# Substitutions in a minibinder against a UreE C-terminal domain-containing protein

The target is the urease accessory protein UreE C-terminal domain-containing protein from Verrucomicrobiota.

Target sequence: MHLITTHFHDIPESKTRIPLKIDRRKLAKRRFRATADDGTDFGFDLPHPLKHGTPFHQTDEAVYLIDQAPEPVLRIEIADAEQAALYGWMIGNMHFKAAFESNAILAEDDPAVRQMLERSDIPFEEATAVFQPPSNAAAHHHH

Starting minibinder: GRELSDEELEREMRRVARRAARVVVRAAREEYGIDVEIDDYAIENVVYGYMNVVLNRGFFEPERLERALRRALRAFVEENAQ

In silico complex, binder last:
């Protein structure tokens, strides 16, 4: 088992890319164990969670990358910055994280979020995505 | 002006967002008798939501962000006053 305490940014083009598939909630932990697609076991002990696509280990032949599992999300189109601010506020006030695309907000697919959007007559679509809310929210502890 | 790094821009937007939130909390208490707590997720979502749209335009105006945040927060307060 390899112990991972650091990561890097360069992904060598000459090396085979080996994903380590992992769900978002497990990836958010500081310490965890996981197995890459080739069966290689890793232990992680990091000051900050790694993000999807991050390389964390390499050999002469391979580079290992975080491959975060897609999950159900609600996709809400936004027309402008003011609407983004309003919708972001509404989702966050319910204690839910949001992720942001160039013209849309993604929210966790939760019954409370659905109900809020329906009551507010806000259109949304069901989707599956690698949900990457800002990492700083993981440090939330209370109001 | 000088270009802000992404980190500097985020810090400024958080400062503006928290200032606007405090004004709205005070107004909610004084005008509607409502105690509204500012949720850190709400601040974060507003900042990152607005920042994502602003970065597509390549320009940031603190006064415009503040107006947008005040409008959004006021709408929230008015909805919860019912």
């Amino acid at each position: 088992m390899h112990l991972i305490t650091t990561h890097f940014h360069d992904i060598p083009e000459s090396k085979t890319r080996i994903p380590l598939k992992i769900d978002r909630r497990k990836l958010a932990k500081r310490r965890f164990r996981a197995t890459a697609d080739d069966g290689t076991d890793f232990g992680f002990d990091l000051p900050h969670p790694l993000k999807h696509g991050t390389p964390f280990h390499q050999t002469d032949e391979a580079v290992y990358l975080i491959d975060q599992a897609p999950e159900p999300v609600l996709r809400i189109e936004i027309a402008d910055a003011e609407q983004a601010a309003l919708y972001g506020w509404m989702i966050g006030n319910m204690h839910f994280k949001a992720a942001f695309e160039s013209n849309a907000i993604l929210a966790e697919d939760d019954p409370a979020v659905r109900q809020m959007l329906e009551r507010s007559d806000i259109p949304f679509e069901e989707a599956t995505a690698v949900f990457q809310p800002p990492s700083n929210a993981a440090a939330h502890h209370h109001h | 002006g000088r270009e802000l790094s992404d980190e500097e821009l985020e810090r400024e937007m958080r400062r503006v967002a928290r200032r606007a939130a405090r004004v709205v909390v005070r107004a909610a208490r004084e005008e509607y008798g409502i105690d509204v707590e500012i949720d850190d997720y709400a601040i974060e979502n507003v900042v990152y939501g607005y920042m994502n749209v602003v970065l597509n335009r390549g320009f940031f105006e603190p006064e415009r962000l503040e107006r947008a945040l005040r409008r959004a927060l006021r709408a929230f307060v008015e909805e919860n006053a019912q």

All structures here are computed models, and all binding outcomes are predicted rather than measured.

## Ile38Met

The first mutant changes the binder's Ile38, a loop residue that only grazes the target's Trp89. Carrying Ile38Met, the complex appears less stable than the starting model. The mutant cannot be placed reliably on the target, so no contacts explain the loss, and we keep the starting sequence as the working design.

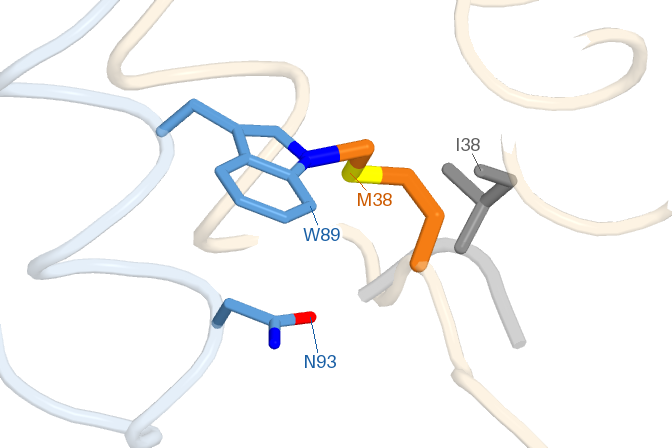
Ile38Met, with the old side chain in gray, the new one in orange and the target's Trp89 and Asn93 in blue. Here and below, any dashes link polar atoms that lie close in one sampled model; some don't hold up in repeat predictions, and the text doesn't count them.

## Tyr50Glu and Leu73Lys

The binder's Tyr50, in helix 2, rests on target Ala81, while Leu73, in helix 3, lies against target Trp89. After Tyr50Glu and Leu73Lys, the binder is predicted to bind more loosely, and its position becomes uncertain. Both substitutions put charge against nonpolar partners, so either could be responsible.

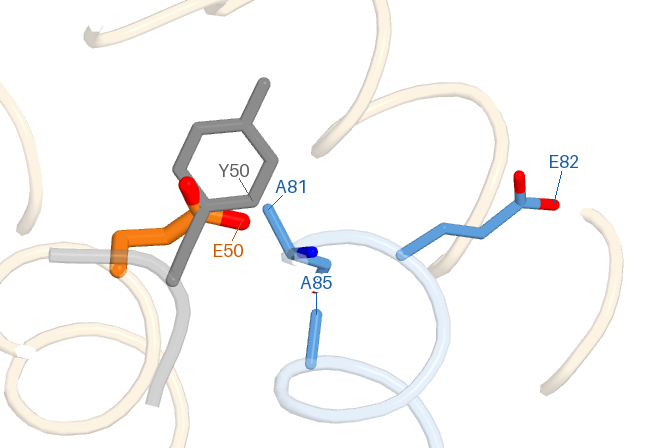
Tyr50Glu beside the target's Ala81, Glu82 and Ala85.

## Tyr50Phe

Tyr50Phe removes just the hydroxyl from the ring that covers target Ala81. The predicted affinity stays about level with the working design. Phenylalanine keeps that contact, although the binder's Asn45 loses a hydrogen bond to the backbone of target Ala98. The hydroxyl seems dispensable, but with nothing gained, Tyr50 stays.

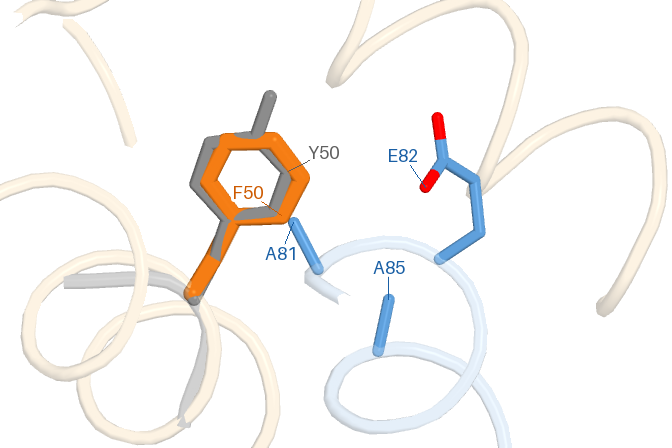
Tyr50Phe with target residues Ala81, Glu82 and Ala85.

## Val46Ala and Leu73Ile

Val46, in binder helix 2, touches the target's Ala85 and Trp89, and Leu73 meets the same tryptophan. With Val46Ala and Leu73Ile, the modelled complex appears more stable.

Both new residues keep those partners. The binder's Ala42, Asn45 and Tyr50 also gain packing against target Asn93, Gly92 and Ala85, respectively, while Tyr41 leaves target Lys97 and Asn45 loses its bond to target Ala98. A smaller residue at 46 may let helix 2 settle closer, though we cannot separate its effect from that of Ile73. Both enter the working design.

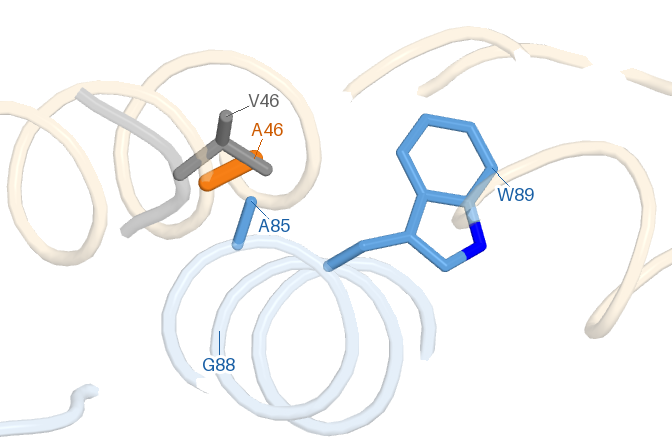
Val46Ala with the target's Ala85, Gly88 and Trp89.

## Glu37Ile and Ile43Thr

The binder's loop residue Glu37 has no persistent target contact, and Ile43, in helix 2, just brushes target Trp89. With Glu37Ile and Ile43Thr, predicted affinity sinks far below the working design, and no dependable pose emerges. Such marginal contacts do not explain so large a loss, which might instead involve the binder's own fold.

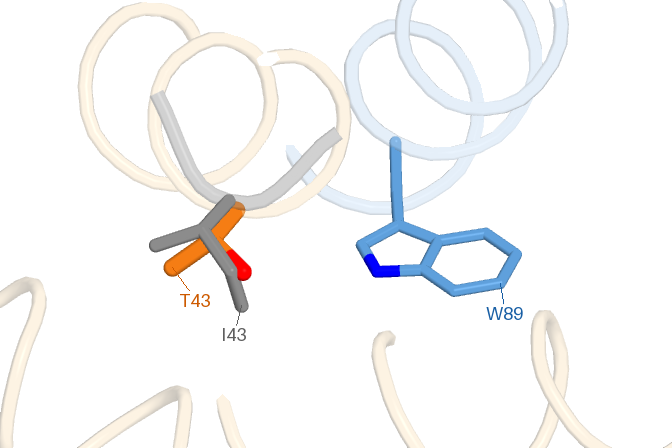
Ile43Thr near the target's Trp89.

## Tyr50Asp

The binder's Tyr50 now covers both Ala81 and Ala85 of the target. Carrying Tyr50Asp, the complex is predicted to be less stable. Aspartate only skims target Ala81, Ala84 and Ala85, and binder Asn45 comes away from target Gly92, although Tyr41 regains target Lys97. A short carboxylate is probably a poor cover for these methyl groups, especially near the target's acidic Glu82.

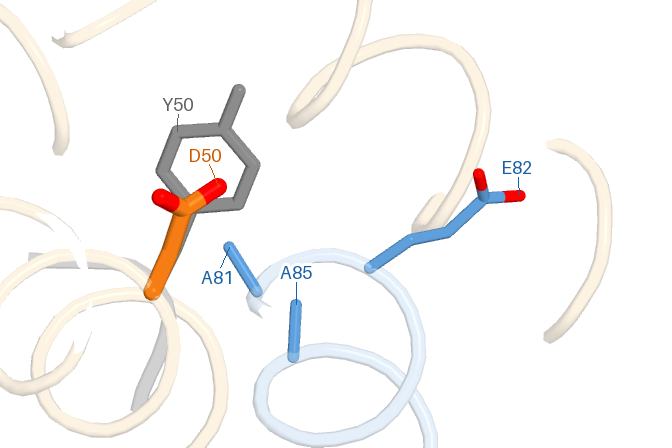
Tyr50Asp alongside target Ala81, Glu82 and Ala85.

## Phe76Val

Phe76, in binder helix 3, contacts the target's Trp89 and Asn93. After Phe76Val, the binder is expected to bind much as before. Valine keeps Trp89 but loses Asn93, and the binder's Val24 now reaches the tryptophan, perhaps compensating. An aromatic ring seems unnecessary here, though the working design retains Phe76.

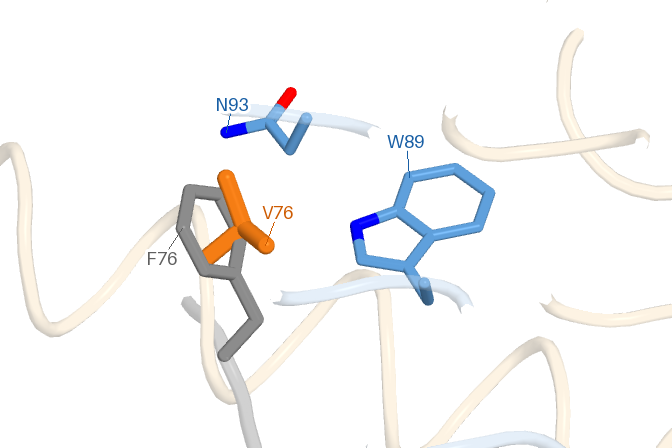
Phe76Val with the target's Trp89 and Asn93.

## Ala46Ser

Ala46Ser adds a hydroxyl to the binder methyl group lying against target Ala85 and Trp89. This mutant's computed affinity falls below the working design, and its placement is unreliable. Since serine is still small, polarity is the likelier problem: burying a hydroxyl costs its hydrogen bonds to water, and this patch may offer no replacement.

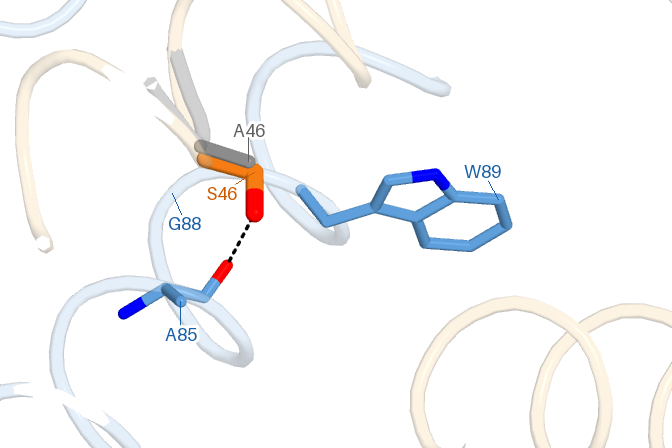
Ala46Ser beside target Ala85, Gly88 and Trp89.

## Asp39Arg

The binder's Asp39 reaches from a loop to hydrogen-bond with target His95. With Asp39Arg, the modelled complex appears less stable and has no well-defined arrangement. Arginine is longer, positive and unable to accept a hydrogen bond as a carboxylate does, so it plausibly forfeits the pairing with histidine.

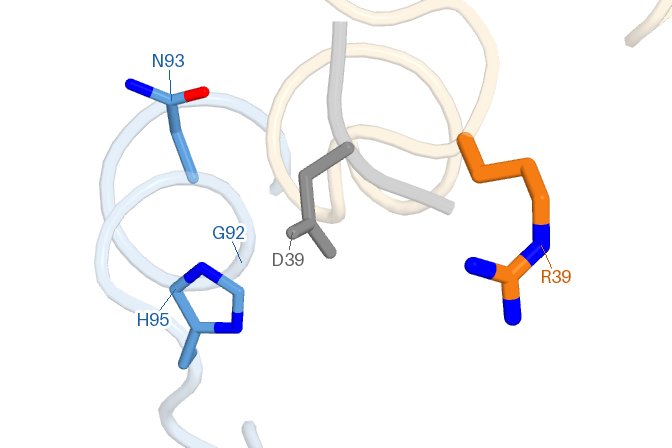
Asp39Arg laid onto the earlier design's pose, with target Gly92, Asn93 and His95.

## Tyr50Trp and Ile73Val

Tyr50Trp enlarges the binder's ring over target Ala81 and Ala85, while Ile73Val shortens a side chain touching target Trp89. After both, the binder is predicted to bind more loosely. There is no trustworthy pose to distinguish crowding at 50 from lost packing at 73.

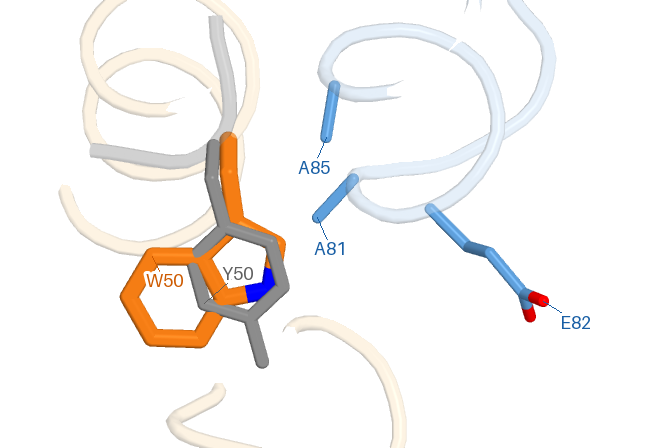
Tyr50Trp with the target's Ala81, Glu82 and Ala85.

## Arg71His

Arg71, in binder helix 3, forms a salt bridge with target Glu82 in the starting model but has no consistent partner in the working design. The Arg71His mutant's predicted affinity drops, and its binding geometry is unresolved. Direct contacts do not explain this, though a mostly neutral histidine may give up longer-range attraction to Glu82.

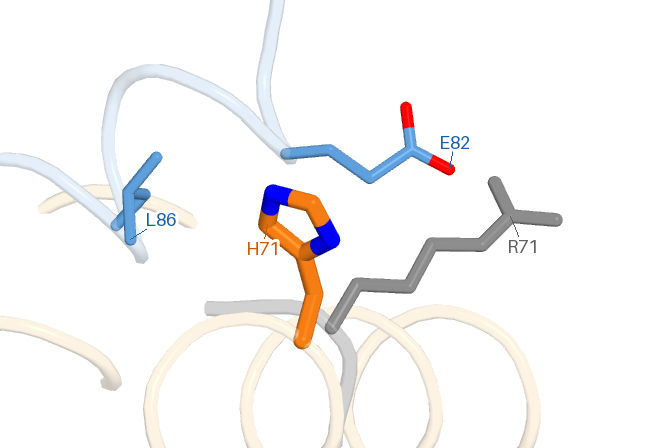
Arg71His near target Glu82 and Leu86.

## Asn52Phe and Val53Thr

In binder helix 2, Asn52 lies against target Phe100 and hydrogen-bonds to the backbone of Glu101, while Val53 touches target Asp80 and Ala81. Carrying Asn52Phe and Val53Thr, the computed complex appears less stable, with no clear pose. Phenylalanine lacks a side-chain hydrogen-bonding group and threonine makes a packing residue more polar; either could hurt.

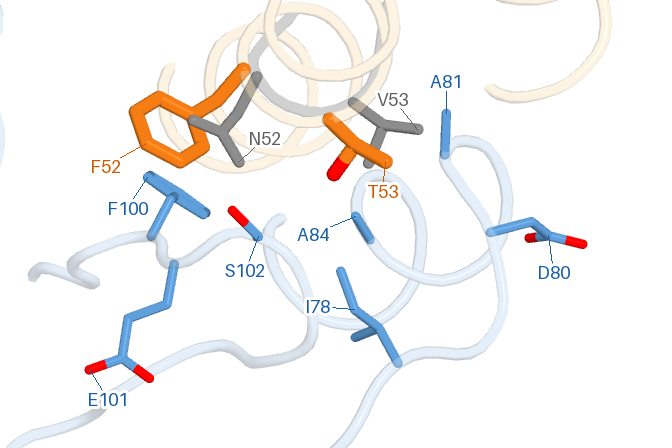
Asn52Phe and Val53Thr amid target residues including Asp80, Ala81, Phe100 and Glu101.

## Ala46Tyr, Gly49Met, Asn52Gly and Arg71His

Ala46Tyr adds bulk against target Ala85 and Trp89, and Gly49Met does so where binder helix 2 scarcely reaches target Ala84 and Phe100. Asn52Gly removes the side chain beside target Phe100 and Glu101, and Arg71His again alters a residue without a steady partner. Together they are predicted to loosen binding greatly.

The mutant cannot be positioned with confidence. Large residues at 46 and 49 could hold the helix off the target, but Gly52 may weaken that helix, and His71 is already unfavorable alone.

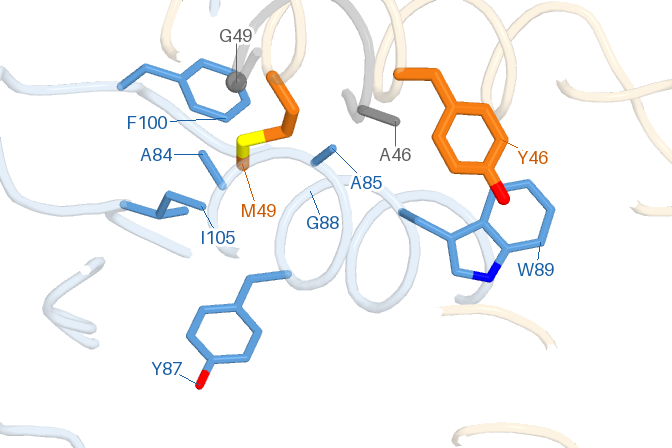
Ala46Tyr and Gly49Met laid onto the earlier design's pose, near target Ala84, Ala85, Gly88, Trp89 and Phe100.

## Ile43Leu, Tyr50Glu, Arg71Trp and Glu79Gln

The binder's Ile43 grazes target Trp89, and Tyr50 covers target Ala81 and Ala85. In helix 3, Arg71 has no lasting contact and Glu79 lightly touches target Arg119. With Ile43Leu, Tyr50Glu, Arg71Trp and Glu79Gln, predicted affinity sinks far below the working design, leaving no reliable contacts to inspect. The loss agrees with earlier results for acids at 50 and for replacing Arg71, but cannot be assigned to one substitution.

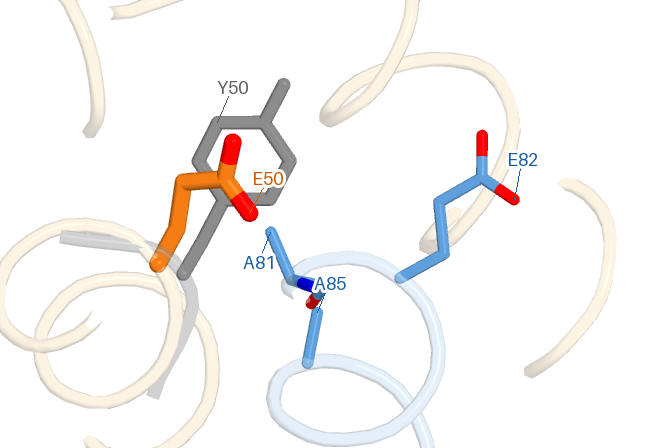
Tyr50Glu with target residues Ala81, Glu82 and Ala85.

## Glu3Arg, Tyr48His, Gly49Ala and Asn52Ser

Glu3 sits in a binder loop with no regular target contact. Along helix 2, Tyr48 meets target Phe100 and Pro134, Gly49 skims target Ala84 and Phe100, and Asn52 engages target Phe100 and the Glu101 backbone. Carrying Glu3Arg, Tyr48His, Gly49Ala and Asn52Ser, the modelled complex appears far more stable.

Ala49 now packs against Ala84 and Phe100, His48 keeps the tyrosine's partners, and Ser52 preserves the asparagine's interactions while adding packing against Glu101. Arg3 finds no steady partner. Elsewhere, binder Tyr41 gains target Asn136, and Asn45 loses its hydrogen bonds to the target backbone at Gly88 and Phe96.

Alanine at 49 is an attractive explanation, since a methyl can fill a small gap and alanine favors a helix more than glycine does, but no mutant isolates it. All four substitutions join the working design.

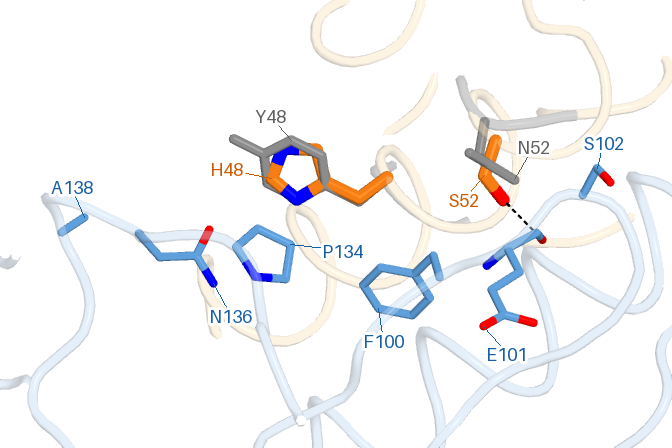
Tyr48His and Asn52Ser with target residues including Phe100, Glu101 and Pro134.

## Asp39Glu and His48Glu

The binder's Asp39 touches and hydrogen-bonds to target His95, while His48 lies against target Phe100 and Pro134. After Asp39Glu and His48Glu, binding is expected to weaken. Glu39 maintains the interactions with His95, but Glu48 loses Pro134, and binder Ala72 leaves target Leu86. This suggests that the ring at 48 matters, although the longer acid at 39 may carry its own cost.

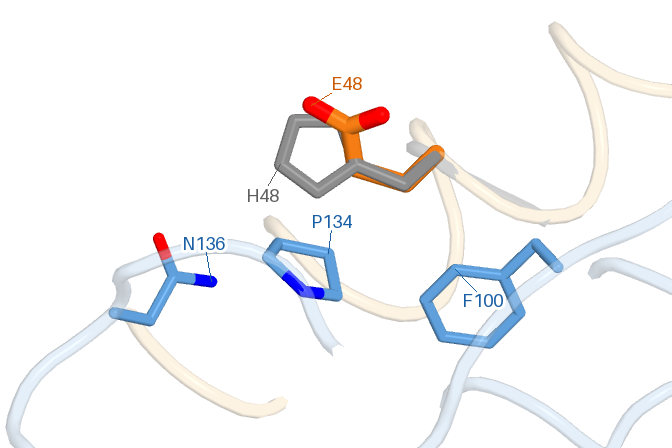
His48Glu beside the target's Phe100, Pro134 and Asn136.

## Tyr50His

In the working design, Tyr50 contacts the target's Ala81, Glu82 and Ala85. The Tyr50His mutant's predicted affinity rises above that design. Histidine still covers both alanines and adds a hydrogen bond to the Ala81 backbone. The binder's Arg57 also bonds to the backbone of target Ala79 and Arg67 reaches target Glu82, while Ala72 loses target Leu86. A compact ring that can both pack and donate a hydrogen bond seems to suit this spot, and His50 is carried forward.

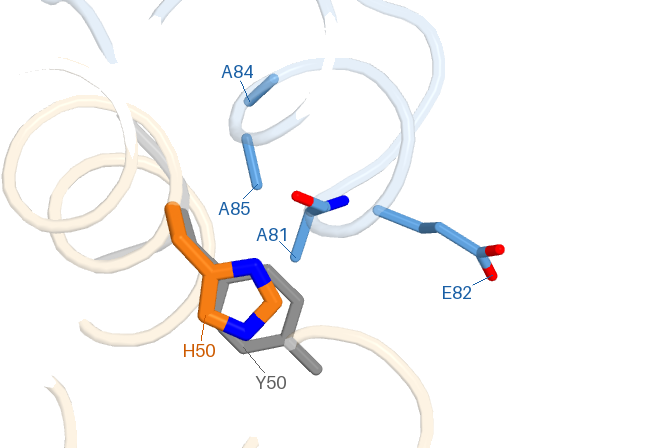
Tyr50His with target Ala81, Glu82, Ala84 and Ala85.

## Glu31Arg and His50Tyr

Glu31Arg changes a residue in binder helix 1 with no persistent target contact, and His50Tyr restores tyrosine where histidine covers target Ala81 and Ala85 and bonds to the Ala81 backbone. Carrying both, the modelled complex appears about as stable as the working design.

Tyrosine keeps the packing without the hydrogen bond, and Arg31 makes no steady contact. The binder's Val53 and Arg67 lose their packing against target Asp80 and Glu82, respectively. Either Arg31 compensates indirectly or histidine's advantage is less secure than it seemed. The working design keeps Glu31 and His50.

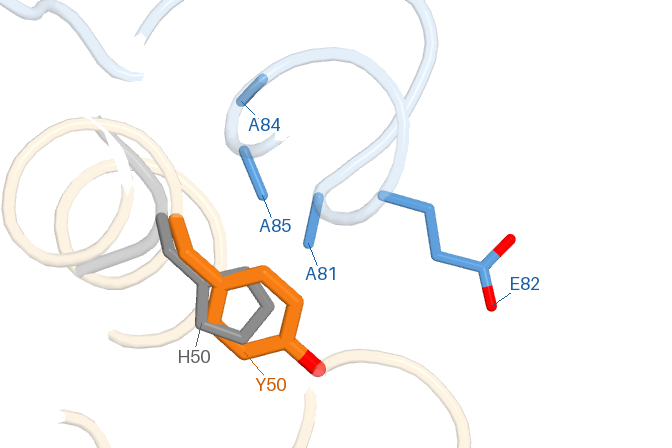
His50Tyr with target Ala81, Glu82, Ala84 and Ala85.

## The resulting design and what the target wants

The best design overall carries Glu3Arg, Val46Ala, Tyr48His, Gly49Ala, Tyr50His, Asn52Ser and Leu73Ile. It is predicted to bind far better than the start, and its interface is modelled with confidence.

Final sequence: GRRLSDEELEREMRRVARRAARVVVRAAREEYGIDVEIDDYAIENAVHAHMSVVLNRGFFEPERLERALRRAIRAFVEENAQ

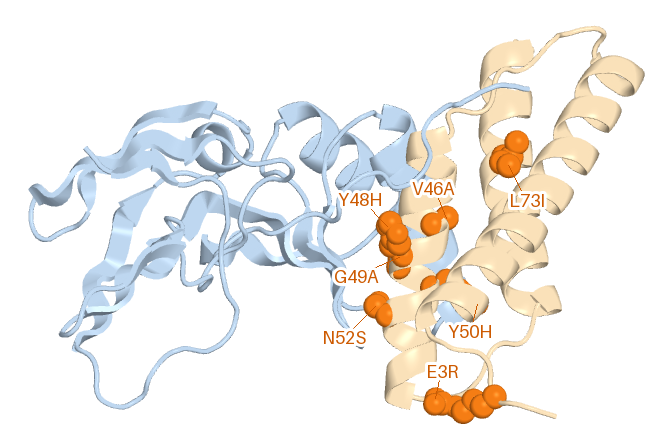
The whole final complex, with the target in pale blue, the binder in pale orange and side chains that differ from the start as orange spheres.

The predictions favor a binder whose helix 2 lies close against the target's helical surface from Ala81 to Asn93. Small nonpolar residues suit the middle of that face, with alanines at binder positions 42, 46 and 49 and Asn45 packing alongside. Moderately sized rings suit the flanks: histidine or tyrosine at 48, against target Phe100 and Pro134, and the same at 50, where phenylalanine is tolerated and histidine may have the edge. Helix 3 adds nonpolar cover for target Trp89 through Leu69, Ala72, Ile73 and Phe76, the last of which can be valine.

Around this core, the models favor an acid at binder position 39 for target His95 and a small hydrogen-bonding residue at 52 for the target's Glu101 backbone. Arginines complement the region around target Asp80 and Glu82: in the final model, the binder's Arg64 and Arg67 form salt bridges there and Arg57 bonds to nearby backbone, though none of these is tested by substitution.

The predictions argue against an acid at binder position 50, a hydroxyl at 46, arginine at 39, methionine at 38 and histidine at 71. On the weaker evidence of combined substitutions, they also discourage bulky side chains at 46 and 49, loss of the ring at 48, and added polarity facing the target's Trp89.